# Fitting a nanobody to a Roadblock/LC7 domain

How do you cover exposed hydrophobic side chains when charged ones sit right beside them? That is the problem posed by this site on a Roadblock/LC7 domain-containing protein from Bacteroidota. The surface is mostly loops, with nonpolar residues scattered among aspartates, glutamates and a few basic groups, and burying a charge without a partner is costly.

Target: MKITAFRLGNIVSLAYDPERYGVIISMDLSGQIHLSNKETPDDIRDTIGIEVTEKLLSKFGCETAIYINGTEIIISFSGKRVTVTIDGVSYQISFLHQLQNIFYVNTGQELIDLDRLIYLIHK

Starting nanobody: QVQLQESGGGSVQAGGSLTLSCAASGYTDSLGAIGWFRQAPGKENEGVAAIFLFNGRTTYADSVKGRFTISRDNAKDTVYLRMNSLKPEDTAIYYCASFDFYYGRGSREIYWGQGTQVTVSS

The predicted pose of the binder on its target:
Amino acid sequence: MKITAFRLGNIVSLAYDPERYGVIISMDLSGQIHLSNKETPDDIRDTIGIEVTEKLLSKFGCETAIYINGTEIIISFSGKRVTVTIDGVSYQISFLHQLQNIFYVNTGQELIDLDRLIYLIHK
Amino acid sequence: QVQLQESGGGSVQAGGSLTLSCAASGYTDSLGAIGWFRQAPGKENEGVAAIFLFNGRTTYADSVKGRFTISRDNAKDTVYLRMNSLKPEDTAIYYCASFDFYYGRGSREIYWGQGTQVTVSS
Repeated sequence: MKITAFRLGNIVSLAYDPERYGVIISMDLSGQIHLSNKETPDDIRDTIGIEVTEKLLSKFGCETAIYINGTEIIISFSGKRVTVTIDGVSYQISFLHQLQNIFYVNTGQELIDLDRLIYLIHK
Repeated sequence: QVQLQESGGGSVQAGGSLTLSCAASGYTDSLGAIGWFRQAPGKENEGVAAIFLFNGRTTYADSVKGRFTISRDNAKDTVYLRMNSLKPEDTAIYYCASFDFYYGRGSREIYWGQGTQVTVSS
């Protein structure tokens, strides 16, 4: 598994159902995972990332301009390109888990309220 | 331009078997998957099975594991869904779908077939 791969709290899909997503709530060294929307385990190799779009972020209640703990975070869209700018330094991303990880590393906080998201997925 | 055409649907009694075919054309050799989805009356569309085109790895929804098998022919232009031990709750319109992705990338676009009806009577 690559160092920039998935972690607990990442929002992902399974390849057999790419439009349905869940939160990784457990992961072991063999690559077995549990997603918040299923009771049975899955294999991390069957996961795919979710493409970040403006619509997706709006659905999760995420603002595209965030100021937190003295850090400014801007999420910009140009066609299918997604740029995350943190205090003037820009990163190109494609997938939601990449956005989650960049935000977490720079702020120590989750971009998306995972407890609320898990509730809404299971409702 | 991706074109997908399903065939093999029909009516069968519970416990029976059917094999669906998905003839796929116009797709690139990019890394992606072909899968089957179904929509039962009054229910949301759900994924059933997928096969990764680059390595042949298969994955299944829990509700069909052990009963359904997805496979790809040697010419790599047809994907099959062999359905055994069919139950009335398997009754649905089954759609073949193609979705492109690269390593670590989610589905960018999903291309859908027109669907084929499977009816399982008790």

All structures and mutation effects here are inferred from computer predictions, not measured. Numbering is sequential along each chain and follows no antibody scheme. Each mutant is built on and compared with the best design so far, called the template, and mutations are always in the nanobody.

## F101I

F101, in CDR3, rests against target I48. With isoleucine here, the nanobody is expected to be a stronger binder, and F101I joins the template. I101 keeps the same partner, so the contacts alone don't explain the gain. A compact, branched side chain may simply fit against I48 better than a flat ring.

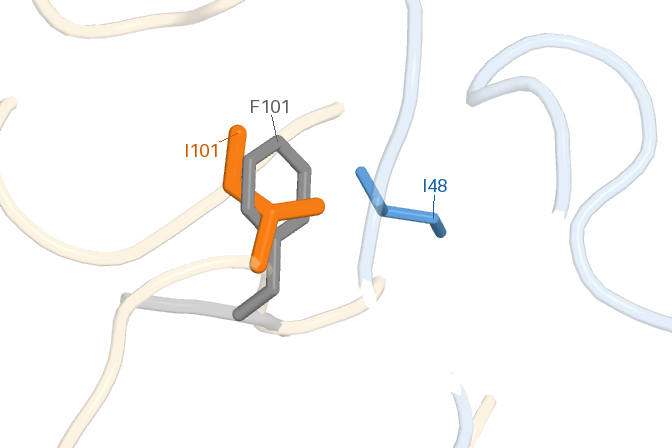
F101I beside target I48, with the old side chain in gray, the new one in orange and the target in blue. These views use one predicted model apiece and draw its polar contacts as dashes; some don't hold up in repeat predictions, and the text doesn't count them.

## T59K

T59, in CDR2, touches target A15, Y16 and D46 and hydrogen-bonds to D46. Predicted affinity decreases sharply with lysine, so the template keeps threonine. The mutant has no reliable binding pose. A positive charge near an aspartate sounds attractive, but lysine probably cannot fit where threonine does or reproduce its short-range hydrogen bond.

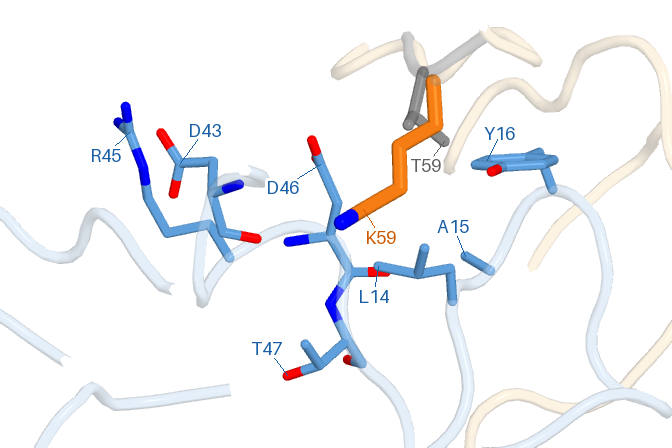
T59K laid onto the template's pose, among target residues including A15, Y16 and D46.

## T59R/G106D

Arginine replaces the same threonine, while aspartate replaces CDR3 G106, which only grazes target E51 and K80. The pair is predicted to diminish binding greatly and is dropped. No trustworthy pose emerges. A second long cation at 59 fits the idea that space is limited there, although D106 could also contribute by restricting the loop or repelling target E51.

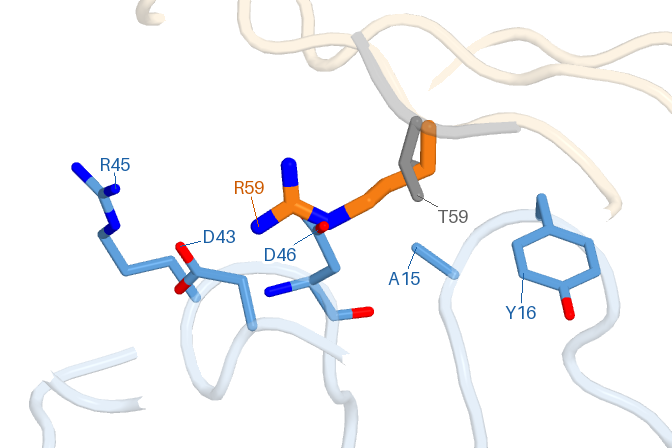
T59R overlaid on the template's pose, near target A15, Y16, D43, R45 and D46.

## I110L

I110, in CDR3, lies against target E19. Leucine is predicted to be harmless but no improvement, so isoleucine stays. L110 only brushes target P18 and E19, and nanobody R108 loses its hydrogen bond to the backbone of target G49. The interface apparently tolerates some loosening here.

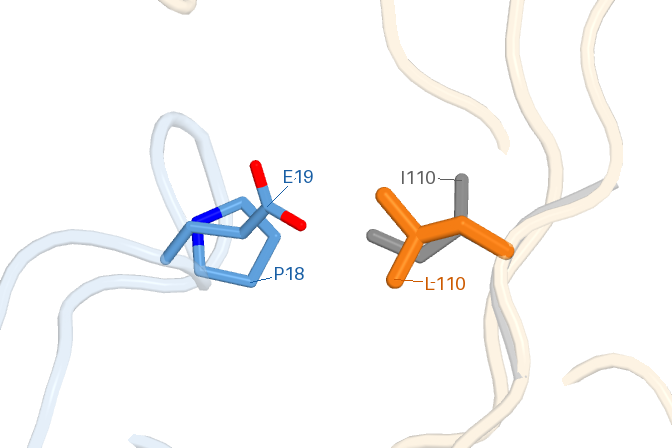
I110L next to target P18 and E19.

## I101L/R108L

Both positions are in CDR3 and touch target I48. R108 also hydrogen-bonds to the backbones of target P18 and G49 and, through its own backbone, to target E51. This mutant is expected to be a weaker binder and is set aside.

L101 has no steady contact, and L108 retains only the backbone bond to E51. Leucine's side chain cannot donate arginine's hydrogen bonds, and it branches at a different carbon from isoleucine. Either difference could be responsible.

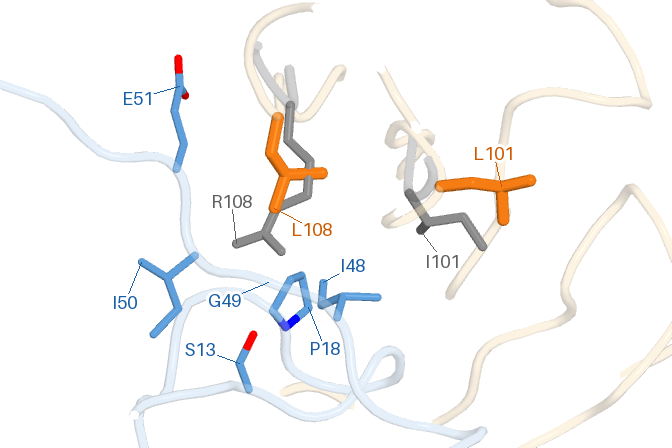
I101L and R108L with target residues including P18, I48, G49 and E51.

## I101N

Here I101, the partner of target I48, changes alone to asparagine. The mutation is predicted to be very harmful, and isoleucine stays. The complex can no longer be modelled with confidence. Since asparagine is roughly similar in size but polar, the likely lesson is that I48 needs a hydrophobic neighbor.

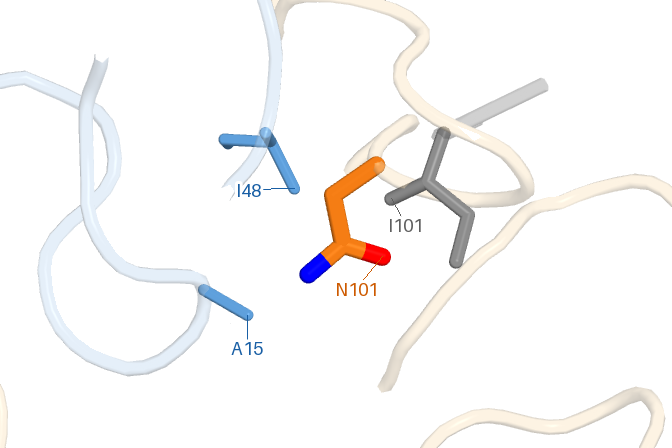
I101N near target A15 and I48.

## G106L

G106, in marginal contact with target E51 and K80, now becomes leucine. Predicted affinity is about the same, and the template is unchanged. L106 reaches target R81, but a new contact need not be a net gain: its value may be offset by the loss of glycine's backbone freedom.

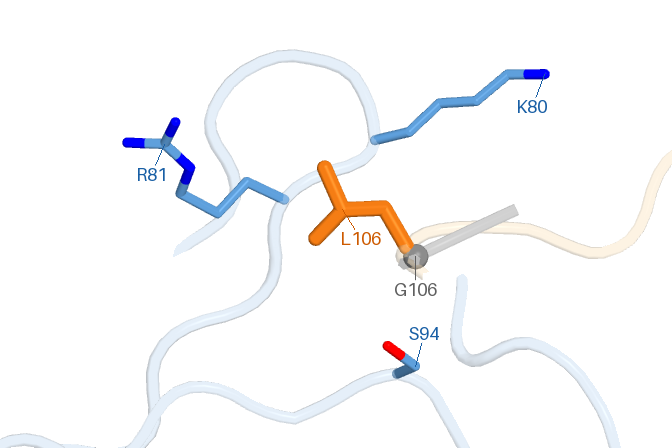
G106L with target K80, R81 and S94.

## A50V

The methyl group of A50, in CDR2, sits against target Y16. Valine is predicted to diminish binding and is not kept. There is no dependable pose to inspect, but a reasonable guess is that two extra methyl groups crowd a spot that alanine already fills.

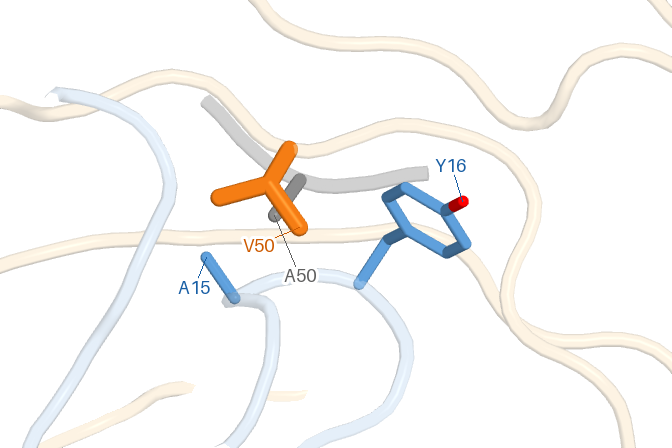
A50V beside target A15 and Y16.

## A33I

A33, in CDR1, makes no consistent contact with the target. Isoleucine is predicted to boost binding, and A33I is carried forward. I33 lightly touches target A15 and I48, while nanobody F99 loses its contact with A15. The larger side chain may fill spare room between these nonpolar residues, though such light contacts are only a partial explanation.

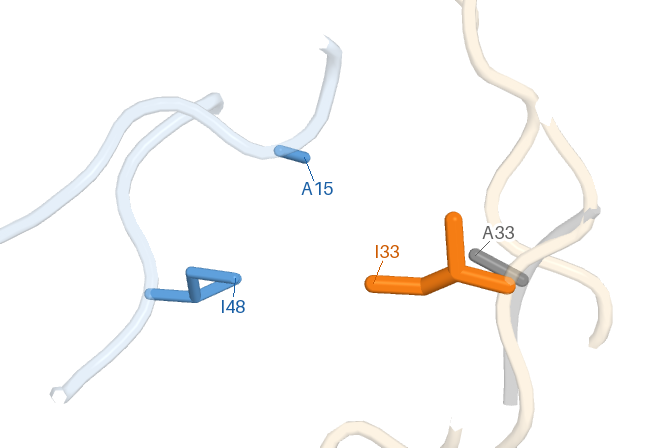
A33I with target A15 and I48.

## R57Y

R57, in CDR2, forms salt bridges with target D43 and D46 while lying against the like-charged target R45. With tyrosine, predicted affinity decreases, so arginine remains.

Y57 touches R45 and D46 and hydrogen-bonds to D46, but both salt bridges are gone. In CDR3, R105 gains contact and a backbone hydrogen bond with target E51, Y103 leaves target F95, and R108 loses its bond to target G49. Pairing with two carboxylates seems worth the cost of sitting near another arginine.

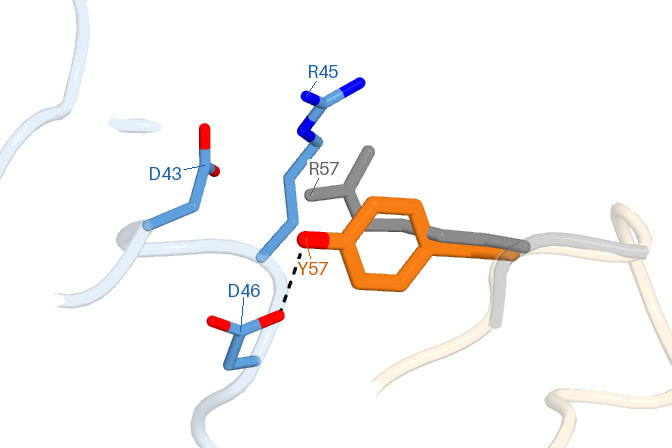
R57Y facing target D43, R45 and D46.

## T59K/R108F

In the current template, T59 touches target Y16 and hydrogen-bonds to target D46, while R108 bonds to the backbone of target G49. The double mutant is expected to be a much weaker binder and is discarded. Its placement on the target is uncertain. T59K was already predicted to be very harmful alone, so this says little about phenylalanine at 108.

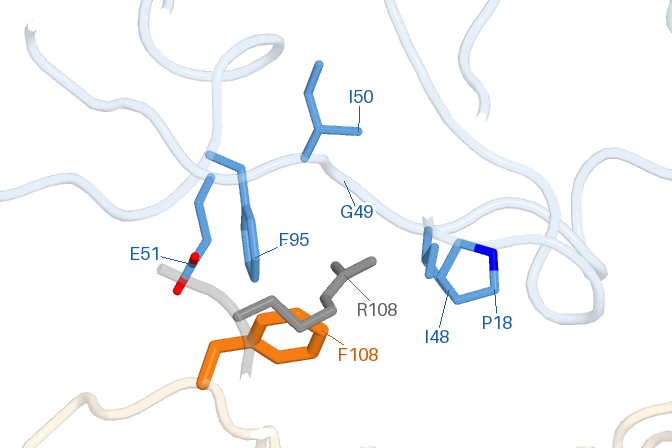
R108F laid onto the template's pose, with target residues including P18, I48, G49 and E51.

## I33Y/Y103R

I33 skims target A15 and I48, and Y103, in CDR3, leans on target F95. Together these mutations are predicted to diminish binding severely, and neither is kept.

Y33 packs against target A15, P18 and I48, whereas R103 finds no lasting partner. The ring at 33 may be too bulky despite its added contacts, or arginine may suit 103 poorly. This mutant cannot separate the two.

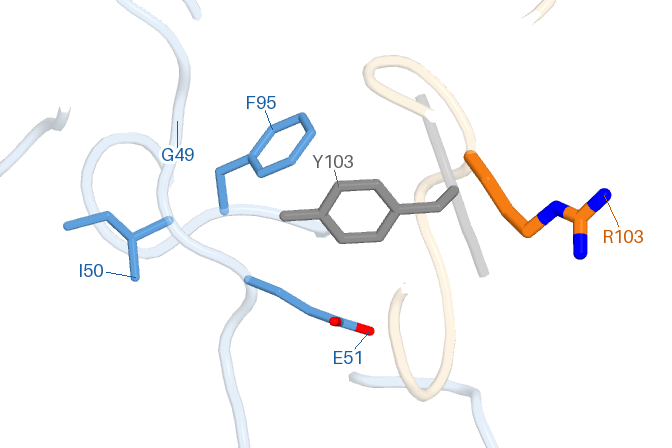
Y103R with target G49, I50, E51 and F95.

## F99L

F99, in CDR3, covers target P18. Leucine is predicted to be roughly neutral, and the template retains phenylalanine. L99 still contacts P18, and nanobody R108 gains a hydrogen bond to that proline's backbone. Nonpolar contact seems sufficient here, with or without a ring.

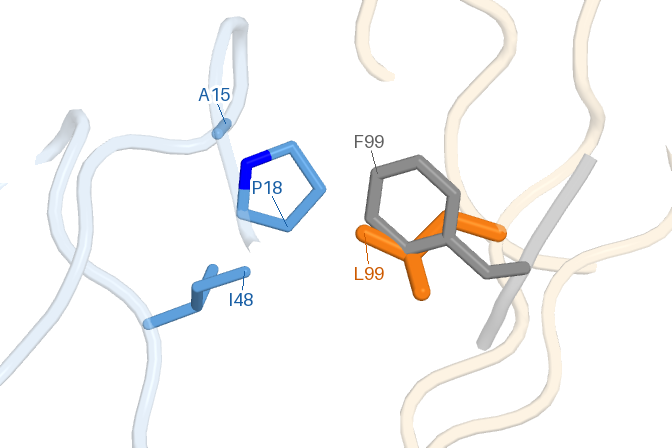
F99L near target A15, P18 and I48.

## R57N/E109Q

Two charged residues become amides: R57, which bridges target D43 and D46, and CDR3 E109, which just reaches target K80. Predicted affinity decreases steeply, and the template stands. No pose is well supported. Given the tyrosine result, losing the salt bridges at 57 is the likelier cause, but E109Q is not tested alone.

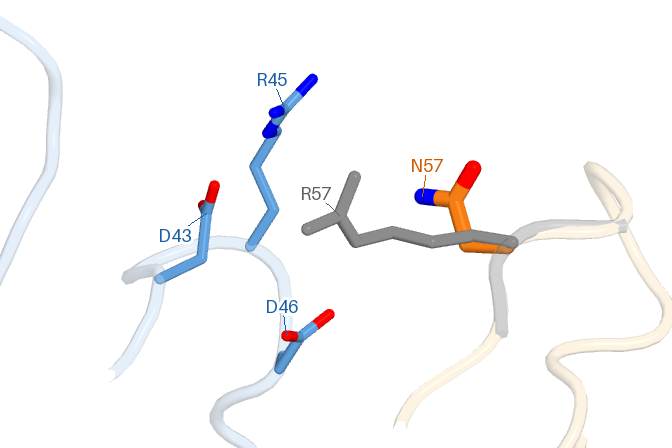
R57N superimposed on the template's pose, beside target D43, R45 and D46.

## F52Y/R57Q

F52, in CDR2, contacts target A15 and D46, the latter also a salt-bridge partner of nanobody R57. This combination is predicted to be very harmful and is left behind. It yields no convincing binding geometry. Glutamine cannot supply arginine's charge, and the added hydroxyl at 52 might crowd the same area, so both may play a part.

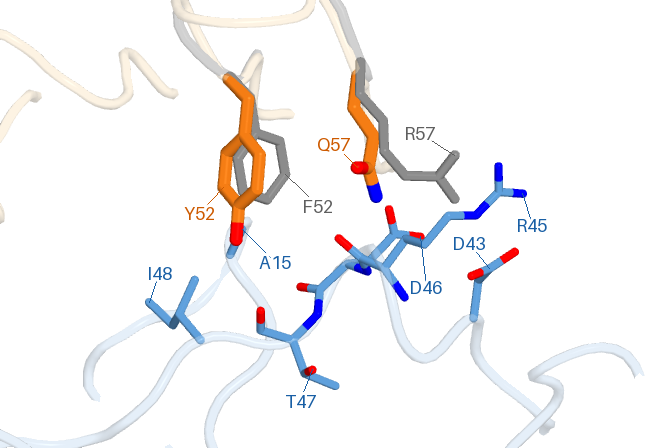
F52Y and R57Q placed on the template's pose, with target residues including A15, D43, D46 and I48.

## Y103S/R105T

Two CDR3 side chains shrink. Y103 contacts target F95, while R105 has no steady partner. The pair is predicted to be helpful, and both mutations enter the template.

S103 hydrogen-bonds to target E51 through both its backbone and its side chain, T105 lightly touches E51, and nanobody Y102 gains contact with target S94. Smaller polar residues plausibly let the loop settle against the glutamate. S103 has the clearer new interactions, but the credit belongs to the pair.

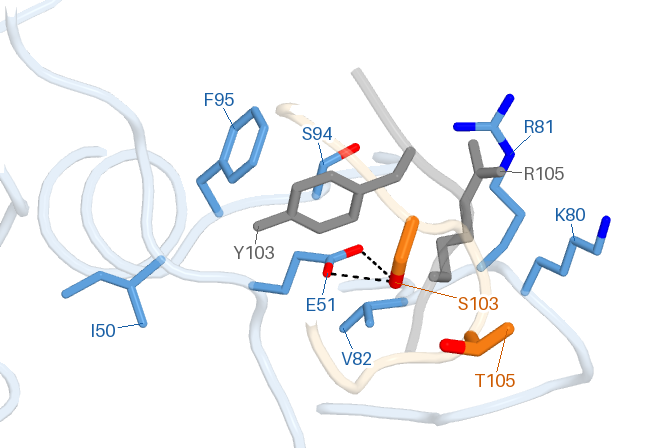
Y103S and R105T with target residues including E51, S94 and F95.

## I34M

I34, in CDR1, has no persistent contact with the target. Methionine leaves predicted affinity essentially unchanged and is not adopted. M34 makes no steady contact either, which suggests that this side chain serves the nanobody's own fold.

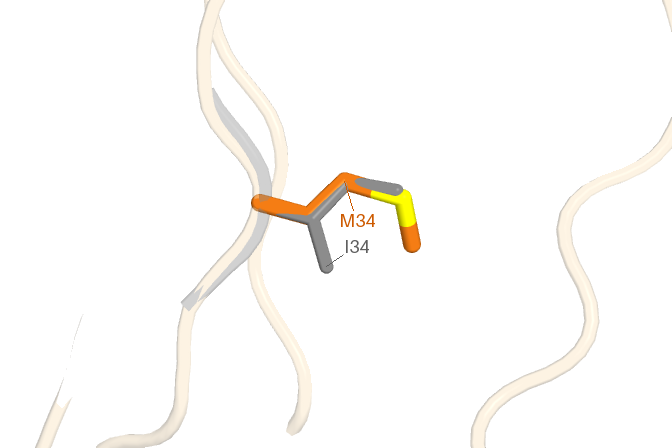
I34M, with no target residue close enough to be drawn.

## Y102G

Y102, in CDR3, lies across target E51, S94 and F95. Removing its side chain is predicted to be harmless, though without benefit, so tyrosine stays. G102 only grazes F95, while the backbone of nanobody R108 gains a hydrogen bond to target E51. That bond may compensate, or the ring may contribute less than its contacts suggest.

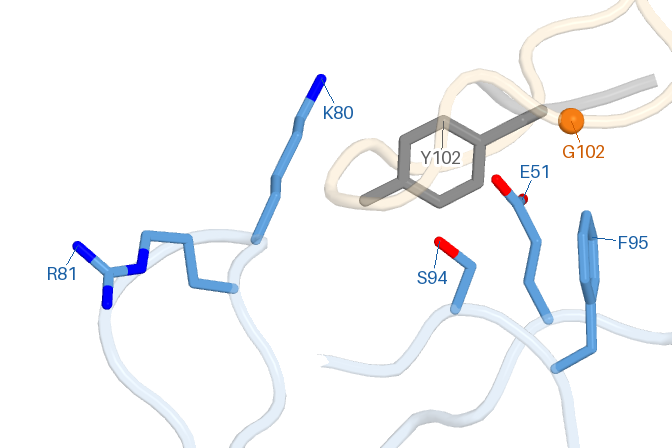
Y102G with target E51, K80, R81, S94 and F95.

## The resulting design and what the target wants

The best design carries A33I/F101I/Y103S/R105T. It is expected to be a much stronger binder than the starting nanobody, although its interface is predicted with only moderate confidence.

Final nanobody: QVQLQESGGGSVQAGGSLTLSCAASGYTDSLGIIGWFRQAPGKENEGVAAIFLFNGRTTYADSVKGRFTISRDNAKDTVYLRMNSLKPEDTAIYYCASFDIYSGTGSREIYWGQGTQVTVSS

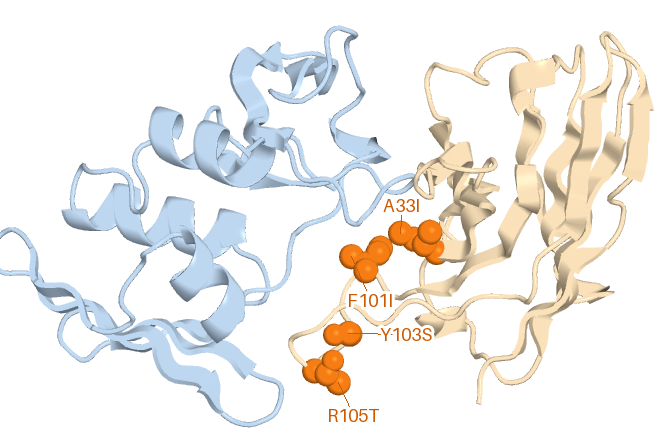
The final complex, with the target in pale blue, the nanobody in pale orange and the side chains that differ from the start as orange spheres.

Around target A15, P18 and I48, the predictions favor well-fitted hydrophobic side chains: isoleucine at nanobody positions 33 and 101, and phenylalanine or leucine at 99. They argue against a polar residue such as asparagine at 101.

In CDR2, they favor arginine at 57 to pair with target D43 and D46, threonine at 59 to hydrogen-bond to D46, and a small alanine at 50 against target Y16. Neutral replacements at 57, long cations at 59 and extra bulk at 50 all appear in mutants with lower predicted affinity. The framework also makes contacts that no mutant tests, including F37 with target P18 and D62 with target K38 and T40.

Near target E51, the predictions favor the small polar nanobody pair S103 and T105. Positions 102, 106 and 110 tolerate the single mutations tried, so they look like the places with the most freedom, while the CDR2 contacts and the hydrophobic fit at target I48 are the features to preserve.